Changing an antibody Fv against a KEOPS Pcc1-like subunit

The starting design was an antibody Fv modelled against the Pcc1-like subunit of the KEOPS complex from Methanomicrobiales, where it lay across a helical surface and the adjoining loops.

Target sequence: MMHAEGTITTLHDNAACVAAALTPDNLRSMETRAEGGRVVTTITGRQLRSVIASVDDYLMNLAVAEDACSLTAKTDR

Starting design: VH: QITLKESGPTLVKPTQTLTLTCSFSGFSVSTSGMRVGWIRQPPGKALEWLALIKYLRPIIHTTSLKTRLTISKDTSKNQVVLTMTNMDPVDTATYYCARILDYYDSDGDEPEIWGQGTTVTVSS VL: ELVLTQPPSVSAAPGQKVTISCSGSSSDLDYLEVSWYQQLPGTAPKLLIYDDDLRPSGIPDRFSGSKSGTSATLGITGLQTGDEADYYCGTQEYGGRSVVFGGGTELTVL

Here is the predicted structure of the unmutated complex.
């Protein structure tokens, strides 16, 4: 049985907000953290296609989280 | 321990909008890994997937129903709400909500749980 | 567009073994996890098997699942009249965005 791992690093104006927004919807195979202006997410799976599908799901969630945190950043000013 | 229950009208007229509510016990729509789906079954026919809502977003992938369906959550009432517009007699079915397993982390400890279903008849 | 195909009906006598097949229309099923559901007459579907071959708590071990290539199989041994039901296979699409169900199989216990 294969084990596959992917890491996604993205840059955000409010990385802490984005990382916190992602966490509730993360699959158990995902770990997300903020590092400075970066959001770093590690995704694992037993099959490559499962990791690919998880990445796709994650990126859809990331778009929602970024939109939410852009509104939050504006109101915090 | 975890239970789901569908509620809403049992009879609607053609063209009306159907609103169904899924209520939970032992489970919160604010829980990490939350996934609630809606499925329907016309009398004597197979199961048909409708829509999913996850913590951050709804997902409606069913192409033929995409413009008619809305799924949302009400965290204050711990409910999920399905709305289907422009009802037609072919939409007559039993409608189920279900707590869906996290497929990509199948080590999940909690089983997939379905509500008992609510039968909706669309008739003049 | 993954389609899951099941036989419309199967039958067997009490105490016998029956298998129900679920064939995928594409090789995608090889990479996807299959679930099985029992729907007793007049009731909601109930999960029997998930992740191809795992049983939820409370499901007896006479229900078993397997998958090879694009085909999944539900096995039921020691058939009882109470097993008379419709059985569905299902799988989540890649990304978990929807569930594809098979057409269902009516099991008759004669």
């Amino acid at each position: 049985m294969m084990h596959a791992e992917g890491t996604i690093t993205t840059l955000h104006d409010n990385a802490a907000c984005v990382a916190a927004a992602l966490t509730p919807d993360n699959l158990r195979s995902m770990e997300t953290r903020a590092e400075g202006g970066r959001v770093v997410t590690t995704i694992t799976g037993r099959q490559l296609r499962s990791v690919i599908a998880s990445v796709d799901d994650y990126l859809m969630n990331l778009a929602v989280a970024e939109d939410a945190c852009s509104l939050t950043a504006k109101t915090d000013r | 321990q975890i239970t789901l229950k569908e509620s809403g009208p049992t009879l609607v007229k053609p063209t009306q909008t159907l609103t169904l509510t899924c209520s939970f016990s032992g489970f919160s729509v604010s829980t990490s890994g939350m996934r609630v789906g809606w499925i329907r079954q016309p009398p004597g026919k197979a199961l048909e997937w409708l829509a999913l809502i996850k913590y951050l977003r709804p997902i409606i992938h069913t192409t033929s129903l995409k413009t008619r369906l809305t799924i949302s959550k009400d965290t204050s009432k711990n409910q999920v709400v399905l709305t289907m517009t422009n009802m037609d007699p072919v939409d007559t079915a039993t409608y189920y909500c279900a707590r869906i397993l996290d497929y990509y982390d199948s080590d999940g400890d909690e089983p997939e749980i379905w509500g008992q279903g609510t039968t909706v008849t669309v008739s003049s | 567009e993954l389609v899951l195909t099941q036989p419309p009906s199967v039958s067997a006598a009490p105490g016998q073994k029956v298998t129900i097949s679920c064939s995928g229309s594409s090789s995608d099923l090889d990479y996807l996890e299959v679930s099985w559901y029992q729907q007793l007459p007049g009731t909601a579907p109930k999960l029997l098997i998930y992740d191809d071959d795992l049983r939820p708590s409370g499901i007896p071990d006479r229900f078993s699942g397997s998958k090879s290539g694009t085909s999944a199989t539900l096995g039921i041994t020691g058939l009882q009249t109470g097993d008379e039901a419709d059985y569905y296979c299902g799988t989540q699409e890649y990304g978990g965005r929807s569930v594809v169900f098979g057409g269902g199989t009516e099991l008759t216990v004669l």

Numbering runs sequentially along each chain. Antibody residues are marked VH or VL, and all others belong to the target. In CDR-H2, VH Lys54, VH Tyr55 and VH Leu56 gathered around target Asp25, while VH Arg57 reached the helix bearing target Asp57. CDR-H1 rested on target Pro24, and the acidic CDR-H3 faced the loop carrying Leu27 and Arg28. The light chain met the target around Gln47 and Arg49.

All structures and binding outcomes described here were computed, and none was measured in an experiment. Each step was made on the best design so far.

1. The first step combined VH D102S + VH D107G. VH Asp102 had grazed target Leu27 and Arg28, and VH Asp107 had made a backbone hydrogen bond to Arg28. The variant scored about level with the start and was not kept. The serine found no lasting contact, the glycine only brushed Leu27, and VH Tyr104 came away from Leu27. Neither acidic side chain seemed essential in this pose.

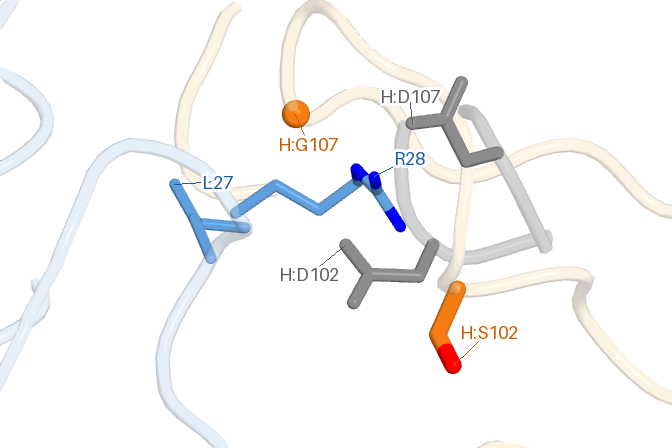
VH D102S + VH D107G near target Leu27 and Arg28, with the old binder laid onto the new pose, old side chains in gray, new in orange and target residues in blue. Here and below, any dashes link polar atoms that lie close in one sampled model; the description keeps to bonds found in a majority of the models.

2. In VH K54R + VH D107W, the lysine had rested on target Asp25 and formed a salt bridge with Asp57, while the aspartate's backbone had bonded to Arg28. Predicted affinity was essentially unchanged, so the starting design stayed. Arginine reproduced the lysine's contacts, and tryptophan lay against Arg28 and Ser29. The pose shifted, and packing gained in some places may have offset packing lost in others.

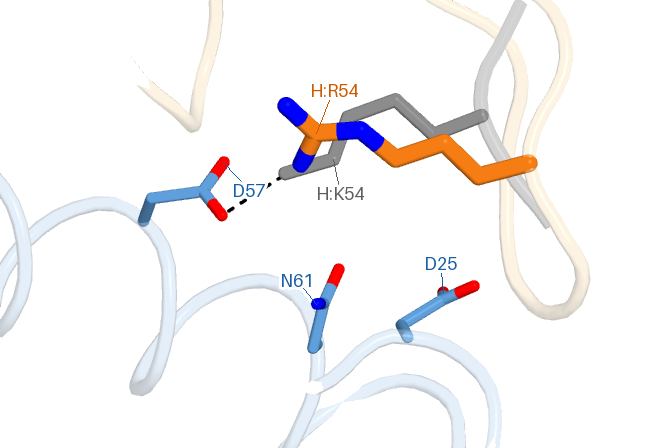
VH K54R with target Asp25, Asp57 and Asn61.

3. Next came VH R57Y + VL G95M. VH Arg57 had paired with target Asp57, hydrogen-bonded to Asn61 and lain against Met60 and Val64, whereas VL Gly95 had only skimmed Ala53 and Asp57. By the model, the variant was less likely to bind, and it was dropped. No reliable pose emerged. Losing the salt bridge was a plausible cause, although the methionine's bulk could also have interfered.

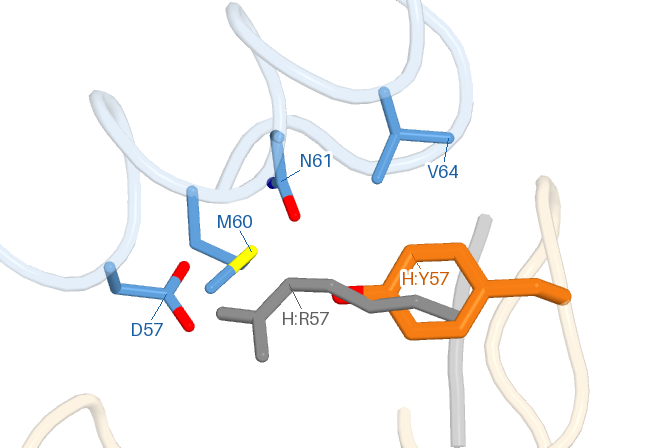
VH R57Y with target Asp57, Met60, Asn61 and Val64.

4. VH D105E + VH G108P altered CDR-H3, where the aspartate had packed against target Arg28 in a salt bridge and the glycine had lightly touched the same residue. The pair scored below the start and was discarded. The model could not place this antibody with confidence. A longer acid might have misaligned the charge pair, or proline might have forbidden a bend that glycine allowed.

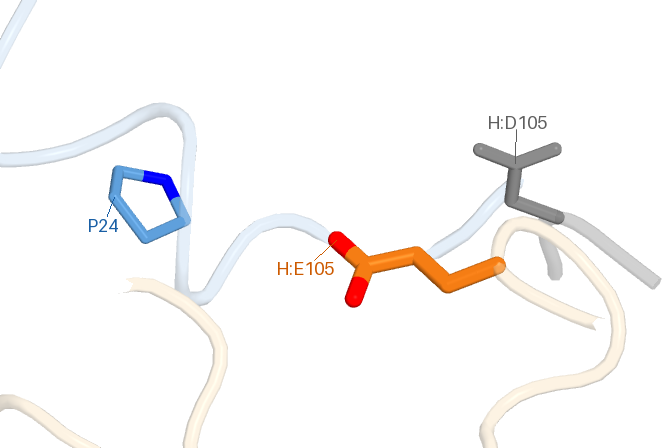
VH D105E with target Pro24, the old binder overlaid on the new pose.

5. VH R57L, made alone, replaced the arginine that had engaged target Asp57, Met60, Asn61 and Val64. Predicted affinity decreased, and the arginine was retained. The pose became uncertain. Leucine offers a nonpolar surface but can form neither a salt bridge nor a side-chain hydrogen bond, which suggested that this site needed arginine's charged tip as well as its hydrocarbon stem.

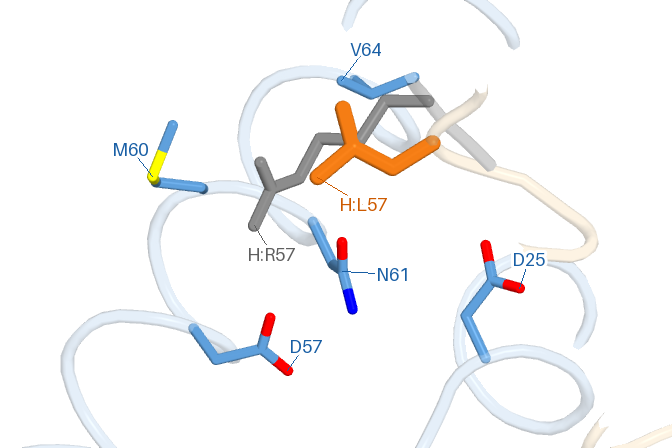
VH R57L with target Asp25, Asp57, Met60, Asn61 and Val64.

6. VH D109E + VL E33S involved an aspartate that had just reached target Arg28 and a glutamate with no consistent target partner. The design was about as likely to bind as before, by the model, and was not adopted. VH Glu109 grazed Leu27, VL Ser33 made no stable contact, and VH Tyr104 again left Leu27. Both changed positions appeared peripheral in this pose.

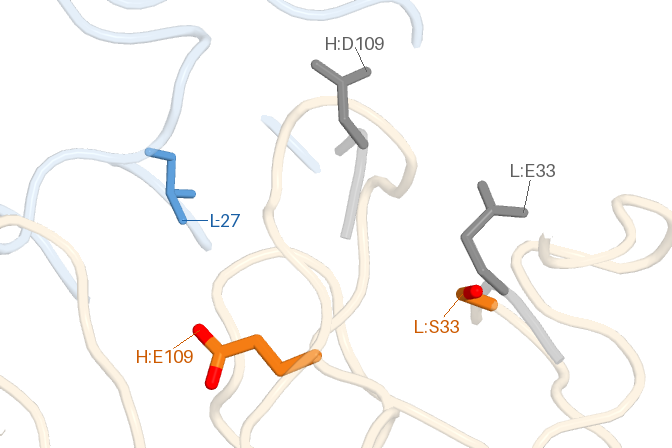
VH D109E + VL E33S with target Leu27, the old binder overlaid on the new pose.

7. VH Y55Q + VH Y104G removed two aromatic rings. VH Tyr55 had covered target Pro24 and Asp25, bonding to Asp25 through its backbone, and VH Tyr104 had leaned on Leu27. This design scored far above the start and became the best design so far. VH Gln55 kept the backbone bond, and the backbone of VH Gly104 bonded to Arg28. VH Arg35 and VH Lys54 gained hydrogen bonds to the backbones of Pro24 and Asp25, respectively, and VH Leu56 reached Ala21. In exchange, Pro24 lost its packing with VH Ser32 and its bond with VH Gly33, and VH Lys54 lost its salt bridge. Smaller residues probably let the loops settle against the target's main chain, though neither change could be credited alone.

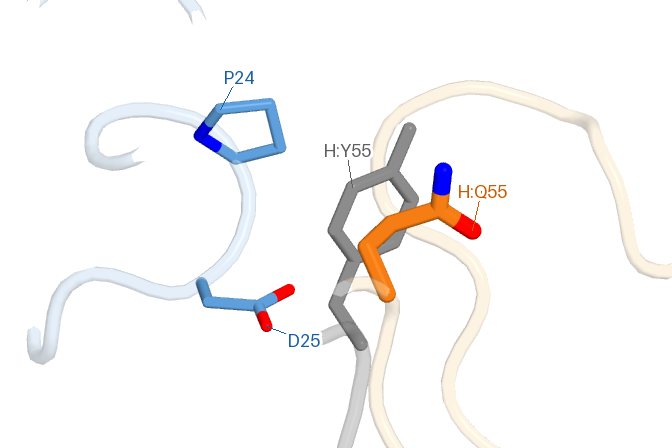
VH Y55Q with target Pro24 and Asp25.

8. VH R57E + VL D30V reversed the charge of the arginine paired with target Asp57 and replaced an aspartate lying at the edge of Arg46. Predicted affinity decreased sharply, and both changes were rejected. There was no dependable pose to inspect. Glutamate would be expected to repel Asp57, in keeping with the earlier losses at this position, but the valine's share was unknown.

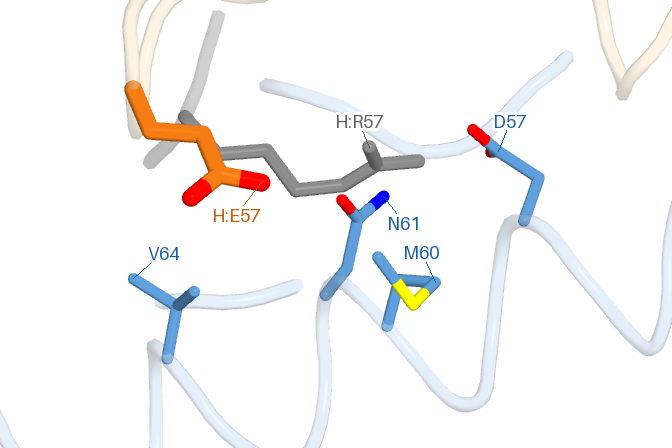
VH R57E with target Asp57, Met60, Asn61 and Val64.

9. The single change VH L56D replaced a leucine nestled among target Ala21, Leu22, Asp25, Asn61, Val64 and Ala65, its backbone bonded to Asp25. The model judged the result far less likely to bind, so leucine stayed. No convincing placement was found. Burying a carboxylate in this largely nonpolar pocket, next to the acidic Asp25, was probably too costly.

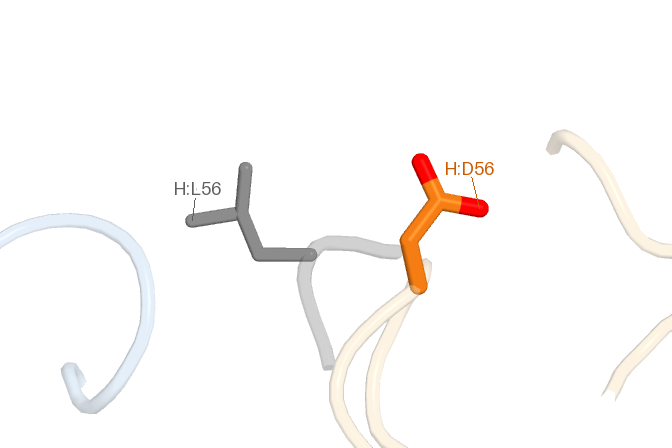
VH L56D, the old binder overlaid on the new pose, with no target residue near enough to draw.

10. In VH G33P + VL Y31R, the glycine had brushed target Pro24, and the tyrosine had lain against Met1, Arg46 and Gln47, with a backbone bond to Arg46. The variant scored below the best design so far and was set aside. Proline packed against Pro24, and VL Arg31 still touched Gln47 but sat close to the like-charged Arg49. VL Tyr94 traded its contacts with Gln47 and Arg49 for Leu27 and Ser54. Repulsion may have outweighed the added packing.

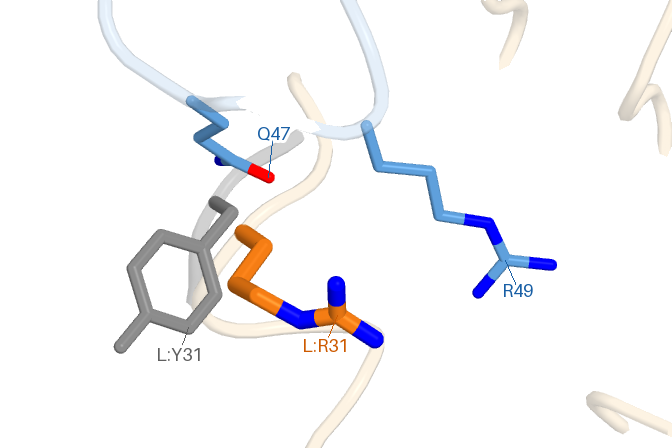
VL Y31R with target Gln47 and Arg49, the old binder overlaid on the new pose.

11. VH L56F put an aromatic ring in place of the leucine that had filled the pocket between target Leu22 and Val64. A large decrease in predicted affinity followed, and the change was not kept. Phenylalanine held on to Ala21 and Asp25 but no longer packed against Leu22, Asn61, Val64 or Ala65. VH Arg35 lost its bond to Pro24, although VH Lys54 regained its salt bridge. The pocket apparently selected for shape as well as nonpolar character.

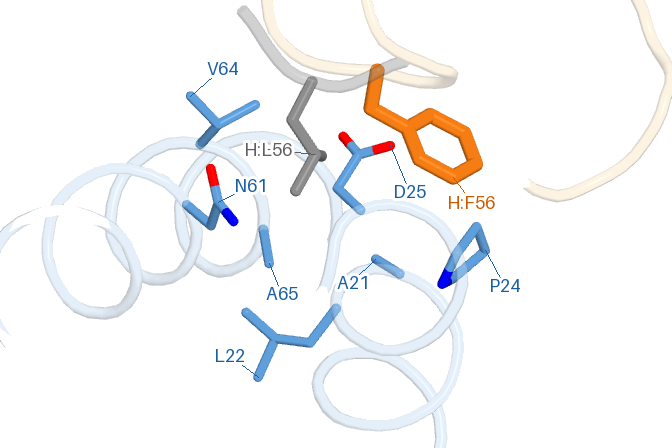
VH L56F with target Ala21, Leu22, Pro24, Asp25, Asn61, Val64 and Ala65.

12. VH R35I + VH D102Y replaced an arginine bonded to the backbones of target Pro24 and Asn26, and an aspartate that by then formed a salt bridge with Arg28. Scoring far below the best design so far, the pair was dropped. Its pose was unresolved. Isoleucine cannot donate side-chain hydrogen bonds and tyrosine lacks the negative charge, so either change could have been responsible.

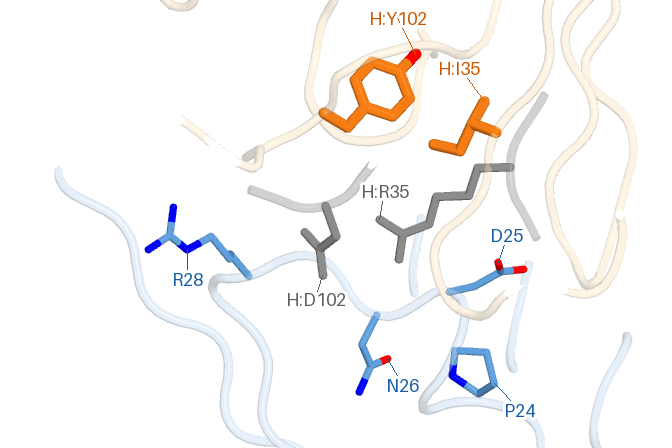
VH R35I + VH D102Y with target Pro24, Asp25, Asn26 and Arg28.

13. VH Y103K exchanged a tyrosine whose backbone had bonded to target Arg28. Binding became less likely, by the model, and tyrosine was retained. The lysine lost that bond and brought a positive charge near Arg28. VH Ser106 gained contacts with Asp25 and Asn26, but bonds to the backbones of Pro24 and Asp25 disappeared. Repulsion from Arg28 probably unsettled the loops.

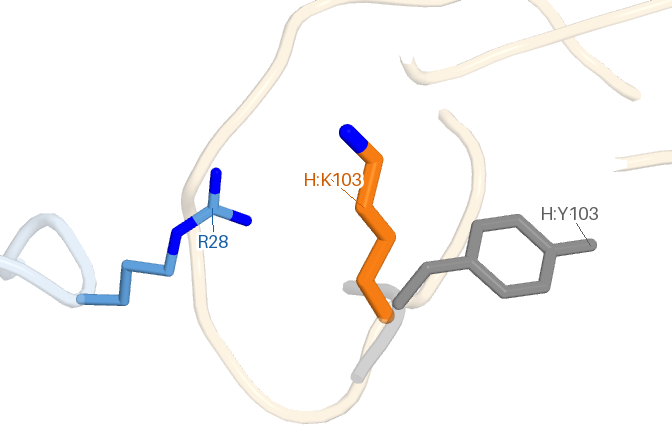
VH Y103K with target Arg28.

14. In VH D102Y + VL Y94F, the aspartate had paired with target Arg28, and the tyrosine had bonded to Gln47 while resting on Arg49 and Ser50. Predicted affinity decreased greatly, and neither change went forward. The model gave no trustworthy pose. A second large loss involving VH D102Y cast suspicion on that change, although removing the hydroxyl of VL Tyr94 could also have mattered.

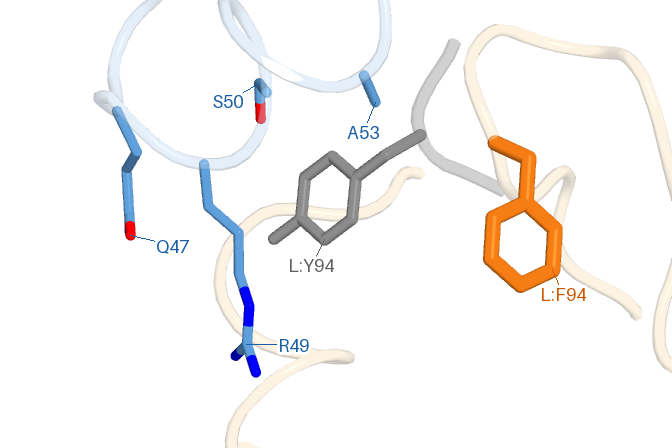
VL Y94F with target Gln47, Arg49, Ser50 and Ala53.

15. VH K54E + VL Y31R changed the lysine that had touched target Asp25 and bonded to its backbone, along with the tyrosine lying on Met1, Arg46 and Gln47. This variant was much less likely to bind, by the model, and was discarded. It could not be placed reliably. Both changes plausibly brought like charges together, with glutamate near Asp25 and Asp57 and arginine near Arg49.

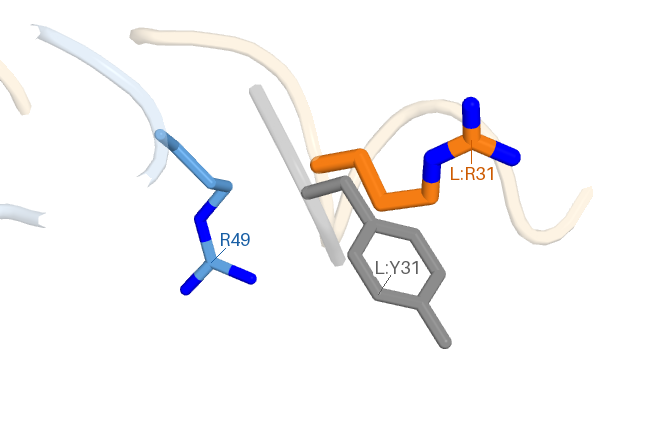
VL Y31R with target Arg49, the old binder overlaid on the new pose.

16. VH K54M replaced the same lysine beside target Asp25 with an uncharged side chain of similar reach. Predicted affinity increased, making this the best design so far. Methionine gave up the hydrogen bond but still packed against Asp25. VH Gln55 now touched Pro24, VH Arg57 added a bond to the backbone of Asp57, and VH Asp107 packed against Ser29. The lysine had lacked its salt bridge since step 7, so methionine may have filled the space without the cost of burying a charge.

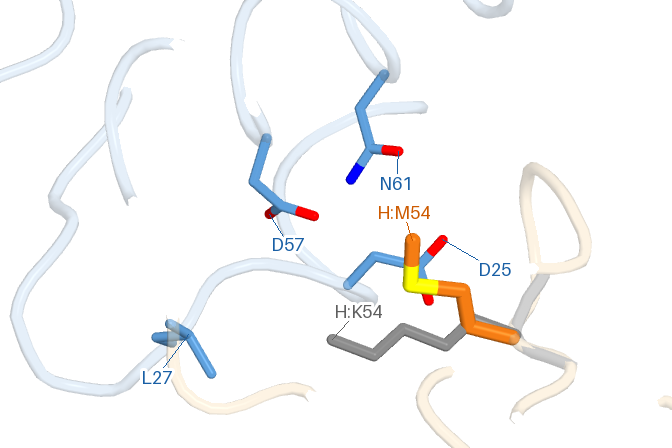
VH K54M with target Asp25, Leu27, Asp57 and Asn61.

17. VH M54R + VH Y103L replaced the methionine on target Asp25 and a tyrosine that now only grazed Arg28. The pair scored below the best design so far and was not adopted. Arginine kept the Asp25 contact, paired with Asp57 and bonded to Asn61, while the leucine had no regular partner. VH Leu56 lost its packing with Ala65, as did VL Arg97 with Asp57. The new arginine may have crowded its neighbours, though its effect was not isolated.

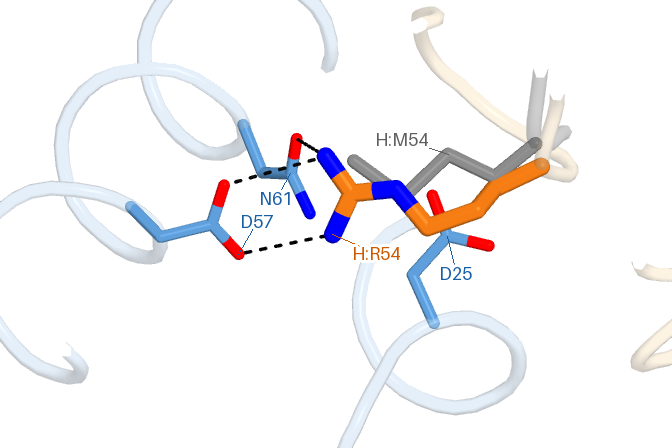
VH M54R with target Asp25, Asp57 and Asn61.

18. VH M54R + VH D102Q again changed the methionine on target Asp25, this time with an aspartate whose backbone had bonded to Arg28. Predicted affinity decreased, and the design from step 16 stood. Arginine bonded to the backbone of Asp25 and paired with Asp57, and glutamine preserved the bond to Arg28. However, VL Arg97 lost its own bond to Asp25, and VH Asp107 stopped packing against Ser29. The two arginines may have competed for one site, or the loss of negative charge near Arg28 may have counted.

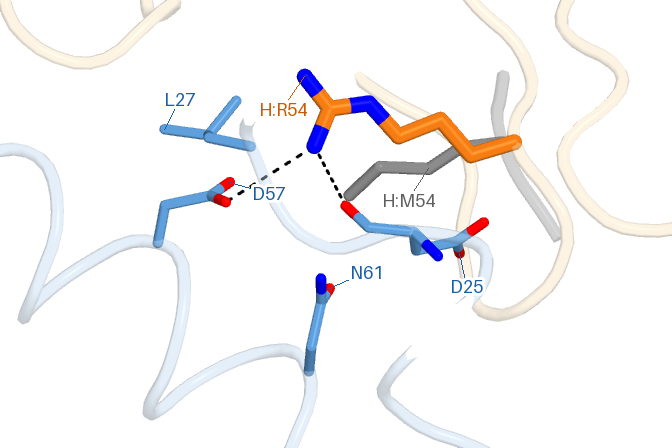
VH M54R with target Asp25, Leu27, Asp57 and Asn61.

The best design overall carried VH K54M + VH Y55Q + VH Y104G. It scored far above the start, and its interface was predicted with moderate confidence.

Final design: VH: QITLKESGPTLVKPTQTLTLTCSFSGFSVSTSGMRVGWIRQPPGKALEWLALIMQLRPIIHTTSLKTRLTISKDTSKNQVVLTMTNMDPVDTATYYCARILDYGDSDGDEPEIWGQGTTVTVSS VL: ELVLTQPPSVSAAPGQKVTISCSGSSSDLDYLEVSWYQQLPGTAPKLLIYDDDLRPSGIPDRFSGSKSGTSATLGITGLQTGDEADYYCGTQEYGGRSVVFGGGTELTVL

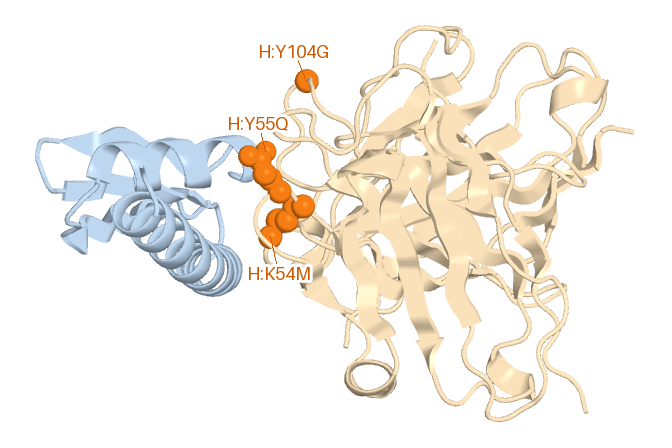
The whole final complex, with the target in pale blue, the binder in pale orange and side chains that differ from the start as orange spheres.

Against this target, the predictions favored an interface anchored by CDR-H2. Leucine at VH 56 fitted the pocket lined by target Ala21, Leu22, Val64 and Ala65, and arginine at VH 57 combined polar bonds to Asp57 and Asn61 with packing against Met60 and Val64. Neutral methionine was preferred at VH 54. Glutamine at VH 55 and glycine at VH 104 were favored as a pair, in a pose where VH Arg35 held the backbone of Pro24.

Around that core, the favored design presented an acidic CDR-H3 to target Arg28 and Ser29, with hydrogen bonds from VH Asp102, VH Gly104 and VH Asp107. VL Tyr31 and VL Tyr94 packed around Gln47, while VL Asp28, VL Glu33 and VL Arg97 paired with Arg49, Arg46 and Asp57, respectively, although none of these was tested alone. The predictions argued against an acid or an aromatic ring at VH 56, against replacing VH Arg57, and against positive charge near target Arg28 or, less certainly, Arg49. Extra salt bridges brought no predicted gain in designs that also lost established contacts.